The target is a bacterial anti-sigma factor antagonist: MAVFQYSSTKHGGVTVIHIGGSLDAETSPKFDSKIKGEIDKGARKIVCNMAHLDYIASAGLGVLIAANDILSKQGGEIRLSAMNEKIKKIFKLLGFIRLFKLFESDQKAIDSFKGL

The starting antibody Fv, numbered sequentially along each chain, is: VH: QVQLTESGPGLVAPSQSLSITCTVSGFSRSLLFIHWVRQPPGKGLEWLVVILAKGFGLYNSALKSRLSISKDNSKSQVFLKMNSLQTDDTAMYYCARMLFGNYWGQGTTLTVSS VL: DIELTQSPATLSVTPGDSVSLSCRASQSVHKELHWYQQKSHESPRLLIKYANTLESGIPSRFSGSGSGTDFTLSINSVETEDFGMYFCQQDYLFPFTFGGGTKLEIK

This is the structural model for those sequences.
């Protein structure tokens, strides 16, 4: 059984999403549906906490990129928090640092939306 | 339902530049994740580039200095530009989408010949 | 770059035979390995995604196995429509790379 965990909370005008487990071909459709649901309900400023993410394949990266593209057209953005070193290396190697802002914690990512 | 169609100049002289267009229809997402892949006659497939965001592509490092990718959302088109063409750039050029489905165009042939 | 080595280069068989095609990666690609079929003058057609998941519309005689560095495409009871080229492809790390191909031809 593929394991993927998702939860969301709101902190003022910021939606904080926690994802965990594995994002692959089997689990990425669920992630896509969940995050699009947040956007449809009005989320614009999203923090995606990746502390418990063990694995991410191209399908999972694609969901993040596609969601961020939608948000950018609506004045919003996804910012990432608590990424482990393995996933950080993948993002750096692929140049994805240019697409997302990375933070050490949820609170720092939340605060980044307040003070731009 | 999703359909990709390549179009390009067909025959080009060495040292010149080209632009190949991928036109996308039936698409449920933006033009993200369109790839370009080429295949020289009788040879294997070589991945060239994928478009990941407005103005941002991720390129095959061996060819990066000669390639650029862009898009026009209003026309549902993705453009591959390649400079400094040589005869060994002769190949079938495909556009493809490999995420959220798997779709390939029929390809367009580029011949680089003096 | 992650090199994918396919073997054998050519496989000559009679319809009804069962065959296995090999793809070996120069480093682990986990399960991010895909198999395509390409017939003469046609675009590649995805058969197997993520090592072992059959693409919608592909006959069940096709199957995939493996993870890490060693992958196998199996065709149970080859049919005449199956002759052509088979490529493996990885999308774990950029640049994406393809194997050199295995030609499946009639004996």
């Amino acid at each position: 059984m593929a394991v993927f965990q998702y939860s969301s909370t709101k902190h003022g005008g910021v939606t904080v999403i926690h994802i965990g487990g594995s994002l692959d071909a089997e689990t990425s459709p669920k992630f896509d549906s969940k995050i699009k649901g947040e956007i449809d309900k009005g989320a614009r400023k999203i923090v995606c906490n990746m502390a418990h993410l063990d694995y991410i394949a191209s399908a999972g990266l694609g969901v993040l990129i596609a969601a961020n593209d939608i948000l950018s057209k609506q004045g919003g953005e996804i910012r990432l928090s608590a990424m482990n070193e393995k996933i950080k290396k993948i993002f750096k190697l692929l140049g994805f640092i240019r697409l997302f802002k990375l933070f050490e914690s949820d609170q720092k990512a939340i605060d980044s939306f307040k003070g731009l | 339902q999703v359909q990709l169609t390549e179009s390009g100049p067909g025959l080009v002289a060495p040292s010149q530049s080209l632009s190949i267009t991928c036109t996308v229809s039936g698409f449920s997402r933006s033009l993200l994740f369109i790839h370009w892949v080429r295949q020289p006659p009788g040879k294997g497939l070589e991945w060239l580039v994928v478009i990941l965001a407005k103005g941002f592509g991720l390129y095959n490092s061996a060819l990066k200095s000669r390639l650029s990718i862009s898009k026009d959302n209003s026309k549902s088109q993705v453009f591959l530009k390649m400079n400094s063409l040589q005869t060994d750039d002769t190949a079938m050029y495909y556009c493809a989408r490999m995420l959220f489905g798997n779709y390939w165009g029929q390809g367009t042939t580029l011949t680089v010949s003096s | 770059d992650i090199e994918l080595t396919q073997s054998p280069a050519t496989l000559s068989v009679t319809p009804g035979d069962s065959v296995s095609l090999s793809c070996r990666a120069s480093q682990s690609v986990h399960k991010e390995l895909h198999w395509y079929q390409q017939k003469s003058h046609e675009s590649p057609r995805l058969l197997i995604k993520y090592a072992n998941t059959l693409e919608s519309g592909i006959p069940s005689r096709f199957s995939g196995s493996g993870s890490g560095t060693d992958f196998t495409l199996s065709i149970n009871s080859v049919e005449t429509e199956d002759f052509g080229m088979y490529f493996c492809q990885q999308d774990y790390l950029f640049p994406f790379t393809f194997g050199g191909g295995t030609k499946l031809e009639i004996k």

All structures and binding effects here are computed predictions, not measurements.

If you tried heavy-chain L99E, what would you anticipate for binding? A large predicted decline. The leucine, in CDR-H3, rests against A59 on a target helix, whereas the glutamate mutant has no reliably modelled position on the target. A small nonpolar neighbour offers a carboxylate nothing in exchange for the water it must shed, which may explain the loss.

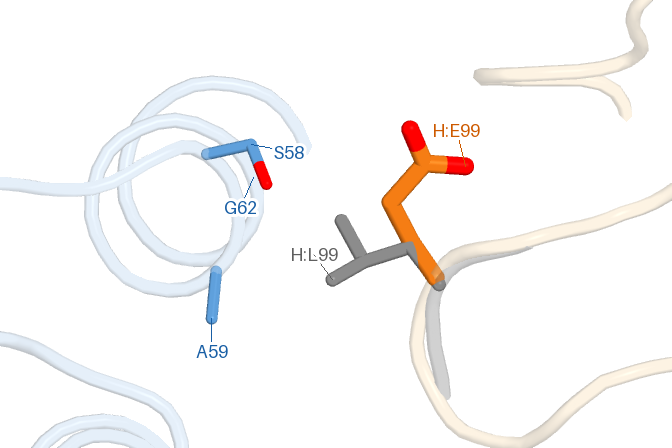
Heavy-chain L99E, laid onto the earlier pose, is shown near target S58, A59 and G62, with the old side chain gray, the new one orange and target residues blue. Dashes in these pictures mark polar contacts in a single prediction; only those that persist from model to model count as bonds in the text.

Is heavy-chain L32G something you would regret ordering? Probably, since predicted binding gets much worse. This CDR-H1 leucine lies against target D69, and with glycine the complex can no longer be modelled with confidence. Glycine removes the side chain and loosens the backbone, so both packing and loop shape may suffer.

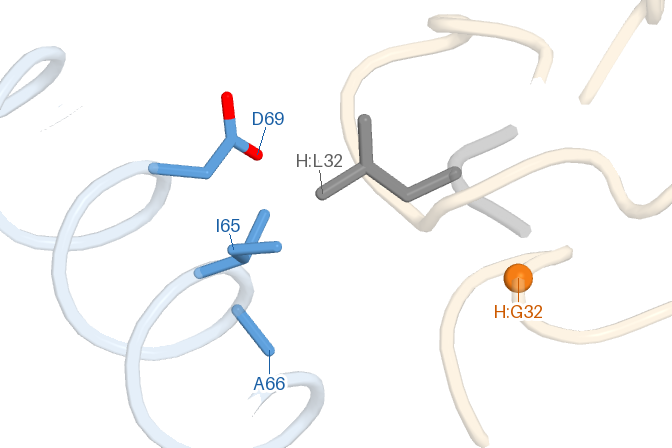
Heavy-chain L32G is shown near target I65, A66 and D69.

In which direction does heavy-chain G55D push binding? Upward, by prediction, and this mutant becomes the current lead. Neither residue keeps up a contact with the target from this CDR-H2 position. Next door, however, heavy-chain F56 gains packing against target G95 and F96, and light-chain E32 gains a hydrogen bond to the backbone of target A25. The effect seems indirect: replacing a flexible glycine may steady the loop that presents the aromatic ring.

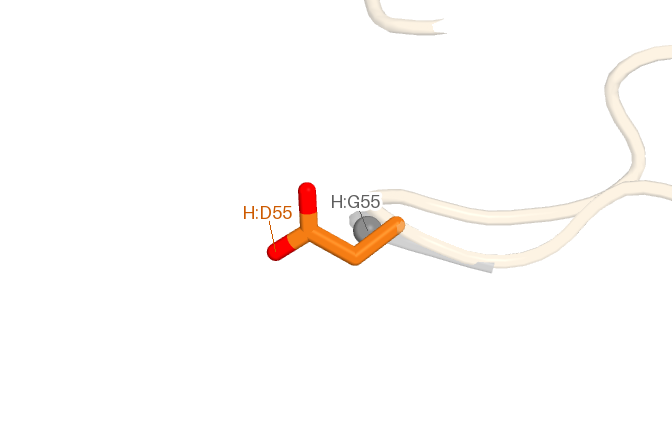
Heavy-chain G55D is shown with no target residue close enough to be drawn.

What would you expect from heavy-chain A53S? A large decline in predicted binding. Alanine and serine alike only graze target L99 from CDR-H2. Elsewhere, heavy-chain F100 trades its packing on target G62 for a contact with target D32. The added hydroxyl may disturb how the loops fit together, but the contacts do not clearly explain so large a drop.

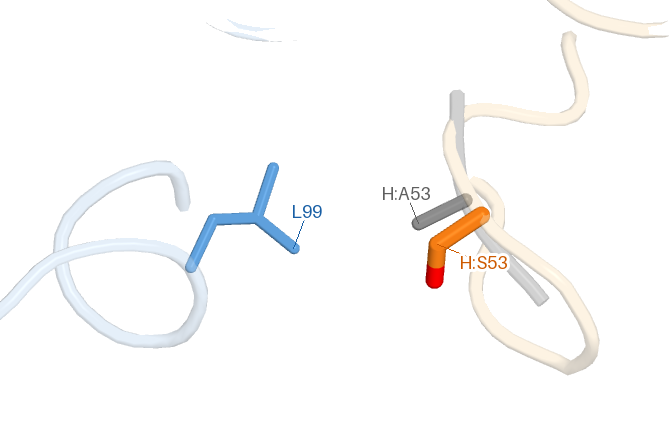
Heavy-chain A53S is shown near target L99.

Would you regret ordering heavy-chain L99F? Probably, as predicted binding gets worse. In the current lead, the leucine covers target S58 and A59. Phenylalanine keeps only S58, and although light-chain F94 picks up target L94, the net result is a loss. Being hydrophobic is apparently not enough here, and the rigid ring may fit less well among the present neighbours.

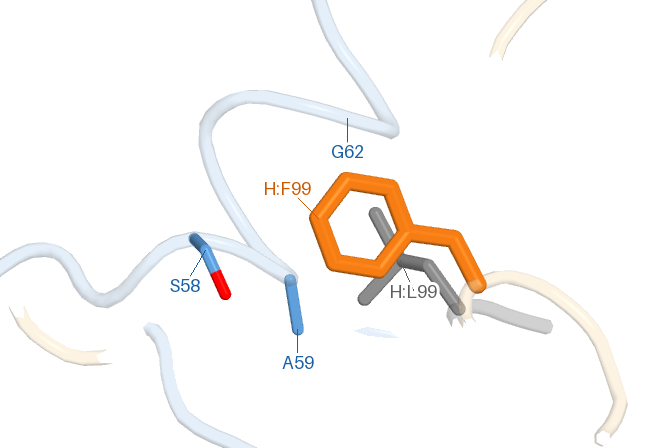
Heavy-chain L99F is shown near target S58, A59 and G62.

Which way does light-chain F94Q move binding? Sharply downward in the prediction. The CDR-L3 phenylalanine sits against target S58 in the current lead, while the glutamine mutant yields no dependable docked structure. A flexible polar amide is probably a poor stand-in for a broad nonpolar ring at this spot.

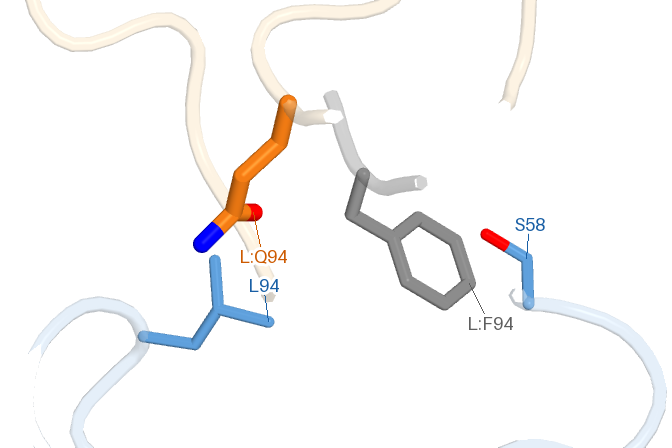
Light-chain F94Q, laid onto the earlier pose, is shown near target S58 and L94.

If you tried light-chain Y92T, what outcome would you anticipate? A large predicted improvement, which makes this the current lead, with heavy-chain G55D retained. The CDR-L3 tyrosine packs against Y55 and A57 in a target loop, and its backbone hydrogen-bonds to that of target S58. Threonine preserves the backbone bond and replaces the packing with a hydrogen bond to target Y55, while light-chain F94 gains contact with target L94. A short polar side chain may let the loop settle more comfortably than a bulky ring does.

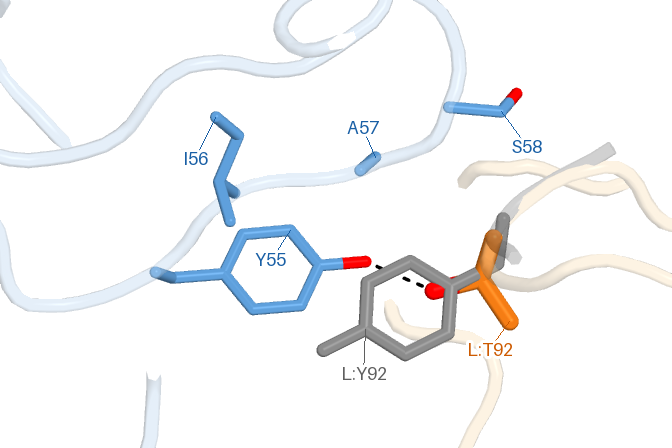
Light-chain Y92T is shown near target Y55, I56, A57 and S58.

Is heavy-chain L99I + F100Y an order you would regret? Probably, because binding is predicted to weaken. In CDR-H3, the leucine's packing on target A59 gives way to an isoleucine that just brushes target S58. The phenylalanine covers target G62, V63 and A66, whereas tyrosine keeps only A66 of these and reaches target D32, packing and hydrogen-bonding there. Light-chain Y50 also loses its contacts with target D24 and E26. The new hydrogen bond seems not to repay the lost packing, though neither substitution can be blamed alone.

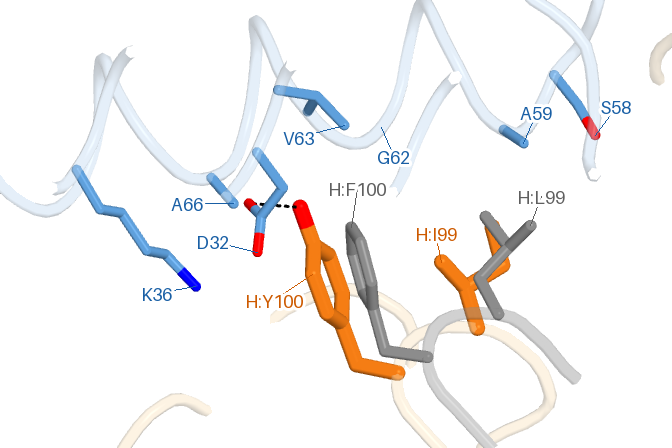
Heavy-chain L99I + F100Y is shown near target D32, S58, A59, G62, V63 and A66.

In which direction does heavy-chain S30D push binding? Nowhere much, as the prediction stays put and so does the current lead. The CDR-H1 serine makes only glancing contact with target D69 and K73, and the aspartate holds no lasting contact. An acid might be drawn to the lysine or repelled by the aspartate, but this position seems too peripheral for either to matter.

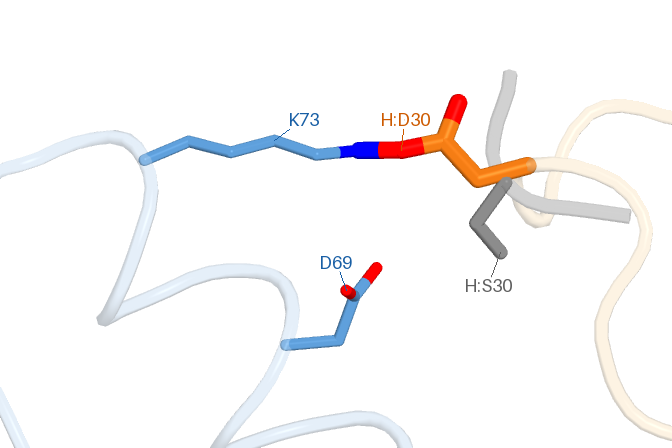
Heavy-chain S30D is shown near target D69 and K73.

What would you anticipate from light-chain T92D + P95L? An improvement in predicted binding, and both substitutions enter the current lead. Aspartate gives up the threonine's hydrogen bonds to target Y55 and S58 and only skims S58. Leucine packs against target L94, where proline has no consistent target contact. Between these CDR-L3 positions, the backbones of light-chain L93 and F94 now hydrogen-bond to target S58, and F94 reaches target L61.

Light-chain E32 meanwhile loses its bond to target A25 and its packing on target D24, which also relieves a close approach between like charges. Removing proline may free the loop to rearrange, but the credit belongs to the pair.

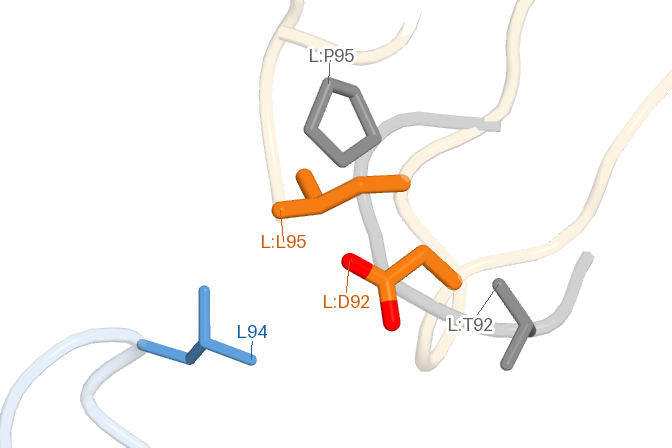
Light-chain T92D + P95L is shown near target L94, with the old binder laid onto the new pose.

Would heavy-chain L99F + F100Y be a regrettable order? Not really, since predicted binding is about the same, and the current lead stands. The leucine now only lightly touches target S58, A59 and G62, while phenylalanine packs on the latter two. Tyrosine leaves target G62 and V63, lies against target D32 and A66, and hydrogen-bonds to target D32 and K36. The backbone of heavy-chain R29 also bonds to target K73, and light-chain F94 reaches target G62. Gains and losses appear to cancel. L99F alone hurts in an earlier lead, so its effect may depend on its surroundings.

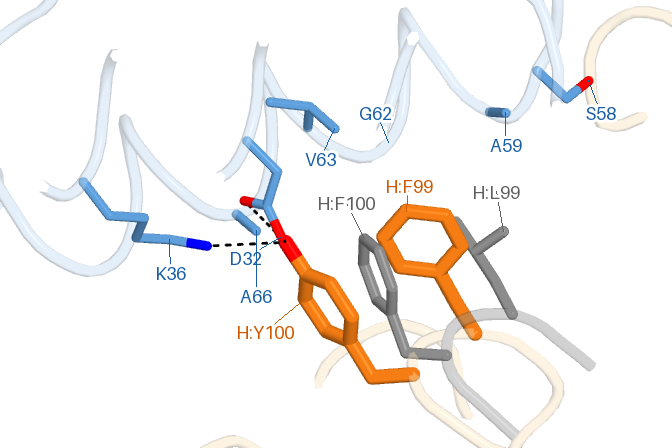
Heavy-chain L99F + F100Y is shown near target D32, K36, A59, G62, V63 and A66.

Where does heavy-chain F56Y + F100Y take binding? It stays about level in the prediction, so neither substitution is kept. In CDR-H2, F56 packs on target G95, F96, R98 and L99. Tyrosine keeps R98 and L99 but exchanges the rest for hydrogen bonds to the backbone of target L94 and G95. Heavy-chain Y100 again leaves target G62 and V63 for A66 and a hydrogen bond to target D32. Polar bonds must compete with water, which may be why adding them at the cost of packing brings no net benefit.

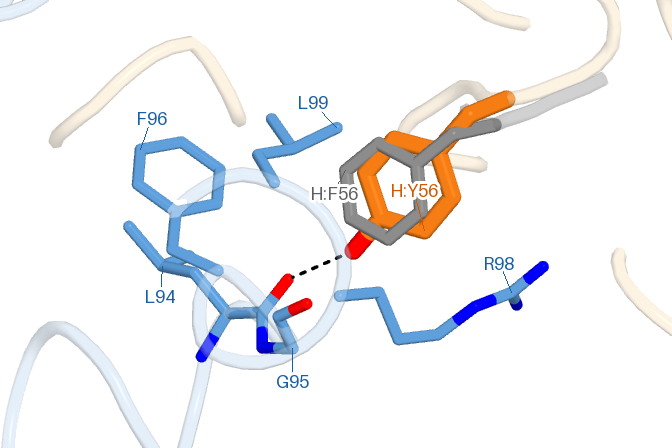
Heavy-chain F56Y is shown near target L94, G95, F96, R98 and L99.

If you tried heavy-chain F33E, what would you expect? A large predicted decline. This CDR-H1 ring lies on target G62 and I65, where the glycine leaves room for a flat side chain against the helix. Glutamate makes no sustained contact, heavy-chain L52 loses target I65, and heavy-chain F100 loses target V63. Light-chain K31 gains a salt bridge with target E26 and light-chain F94 meets target F96, but these apparently cannot replace the nonpolar packing.

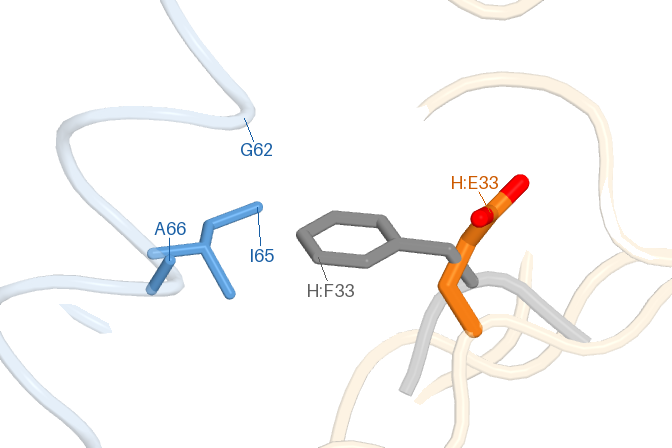
Heavy-chain F33E is shown near target G62, I65 and A66.

Is heavy-chain F33K something you would regret ordering? Probably, for predicted binding gets much worse. Lysine still touches target G62 but misses I65, and heavy-chain F100 comes away from target G62 and V63. With both charges faring badly, the likely need is for an uncharged, hydrophobic ring that also supports its neighbours.

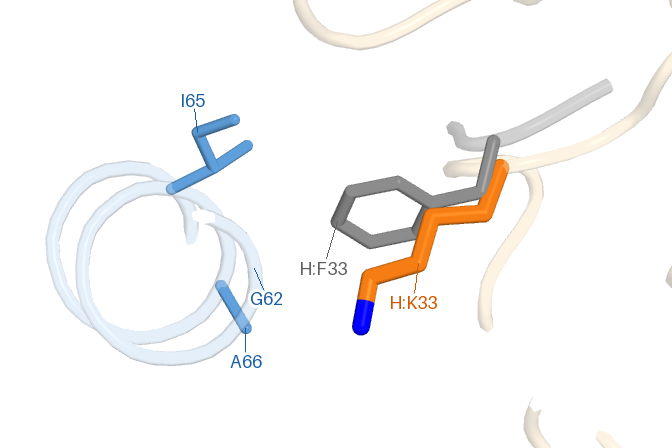
Heavy-chain F33K is shown near target G62, I65 and A66.

In which direction does light-chain F94I push binding? Steeply downward, by prediction. Like phenylalanine, isoleucine packs on target S58 and L61 and bonds to S58 through its backbone. Heavy-chain L99 even gains packing on target S58, and light-chain D92 gains hydrogen bonds to target Y55 and S58. The contacts therefore do not explain the drop. Since glutamine also does poorly here, the ring's size and shape may be what counts.

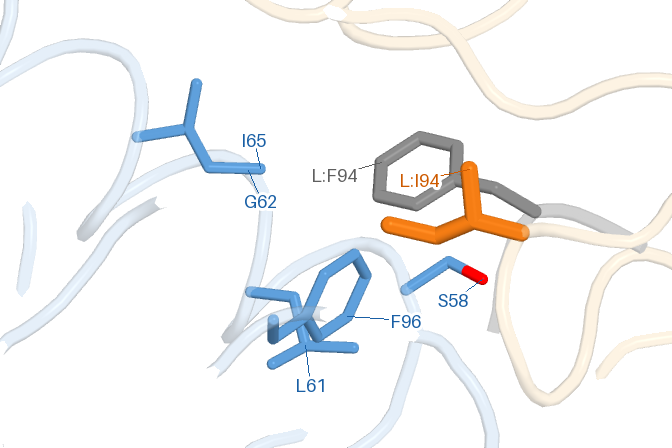
Light-chain F94I is shown near target S58, L61, G62, I65 and F96.

What outcome would you anticipate from light-chain E32M? Essentially no change in predicted binding, so the substitution is not kept. Glutamate and methionine both pack against target A57 from CDR-L1, and light-chain F94 gains contact with target F96. This suggests that the position supplies a little packing and that its charge matters little in the current lead.

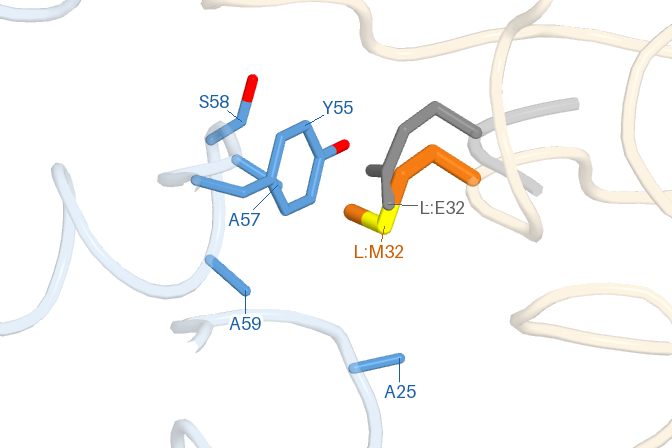
Light-chain E32M is shown near target A25, Y55, A57, S58 and A59.

The best design overall carries heavy-chain G55D and light-chain Y92D + P95L, with position 92 changed by way of threonine. It is predicted to bind far better than the starting antibody, through a confidently modelled interface.

Its sequence is: VH: QVQLTESGPGLVAPSQSLSITCTVSGFSRSLLFIHWVRQPPGKGLEWLVVILAKDFGLYNSALKSRLSISKDNSKSQVFLKMNSLQTDDTAMYYCARMLFGNYWGQGTTLTVSS VL: DIELTQSPATLSVTPGDSVSLSCRASQSVHKELHWYQQKSHESPRLLIKYANTLESGIPSRFSGSGSGTDFTLSINSVETEDFGMYFCQQDDLFLFTFGGGTKLEIK

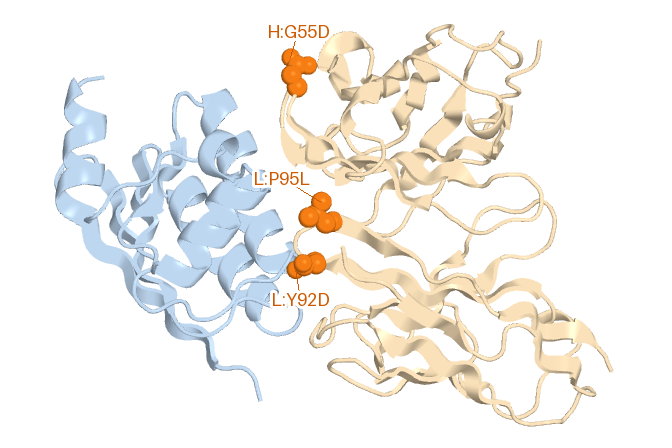
The final complex is shown with the target pale blue, the binder pale orange and the side chains that differ from the start as orange spheres.

For this target, the predictions favor nonpolar cover along its helical face. Heavy-chain F33 lies on target G62 and I65, heavy-chain L52 on I65, heavy-chain F100 on G62 and V63, and heavy-chain L32 on D69. Heavy-chain F56 covers target G95, F96, R98 and L99, with heavy-chain L58 also on F96. Mutants with tyrosine at heavy-chain 56 or 100 do no better than the lead they come from, while aspartate is preferred to glycine at heavy-chain 55.

On the light chain, the predictions favor a short polar residue at 92, phenylalanine at 94 against target S58 and L61, and leucines at 93 and 95 against target L94, with L95 tested only alongside D92. Target S58 is the polar anchor, hydrogen-bonding to light-chain D91 and the backbones of L93 and F94. Light-chain H30, E32 and Y50 rest on target Y55, A57 and A25, respectively.

The predictions argue against either charge at heavy-chain 33, an acid at heavy-chain 99, glycine at heavy-chain 32, serine at heavy-chain 53, and losing the ring at light-chain 94. Leucine remains the safest choice at heavy-chain 99, while heavy-chain 30 and light-chain 32 appear to leave room for variation.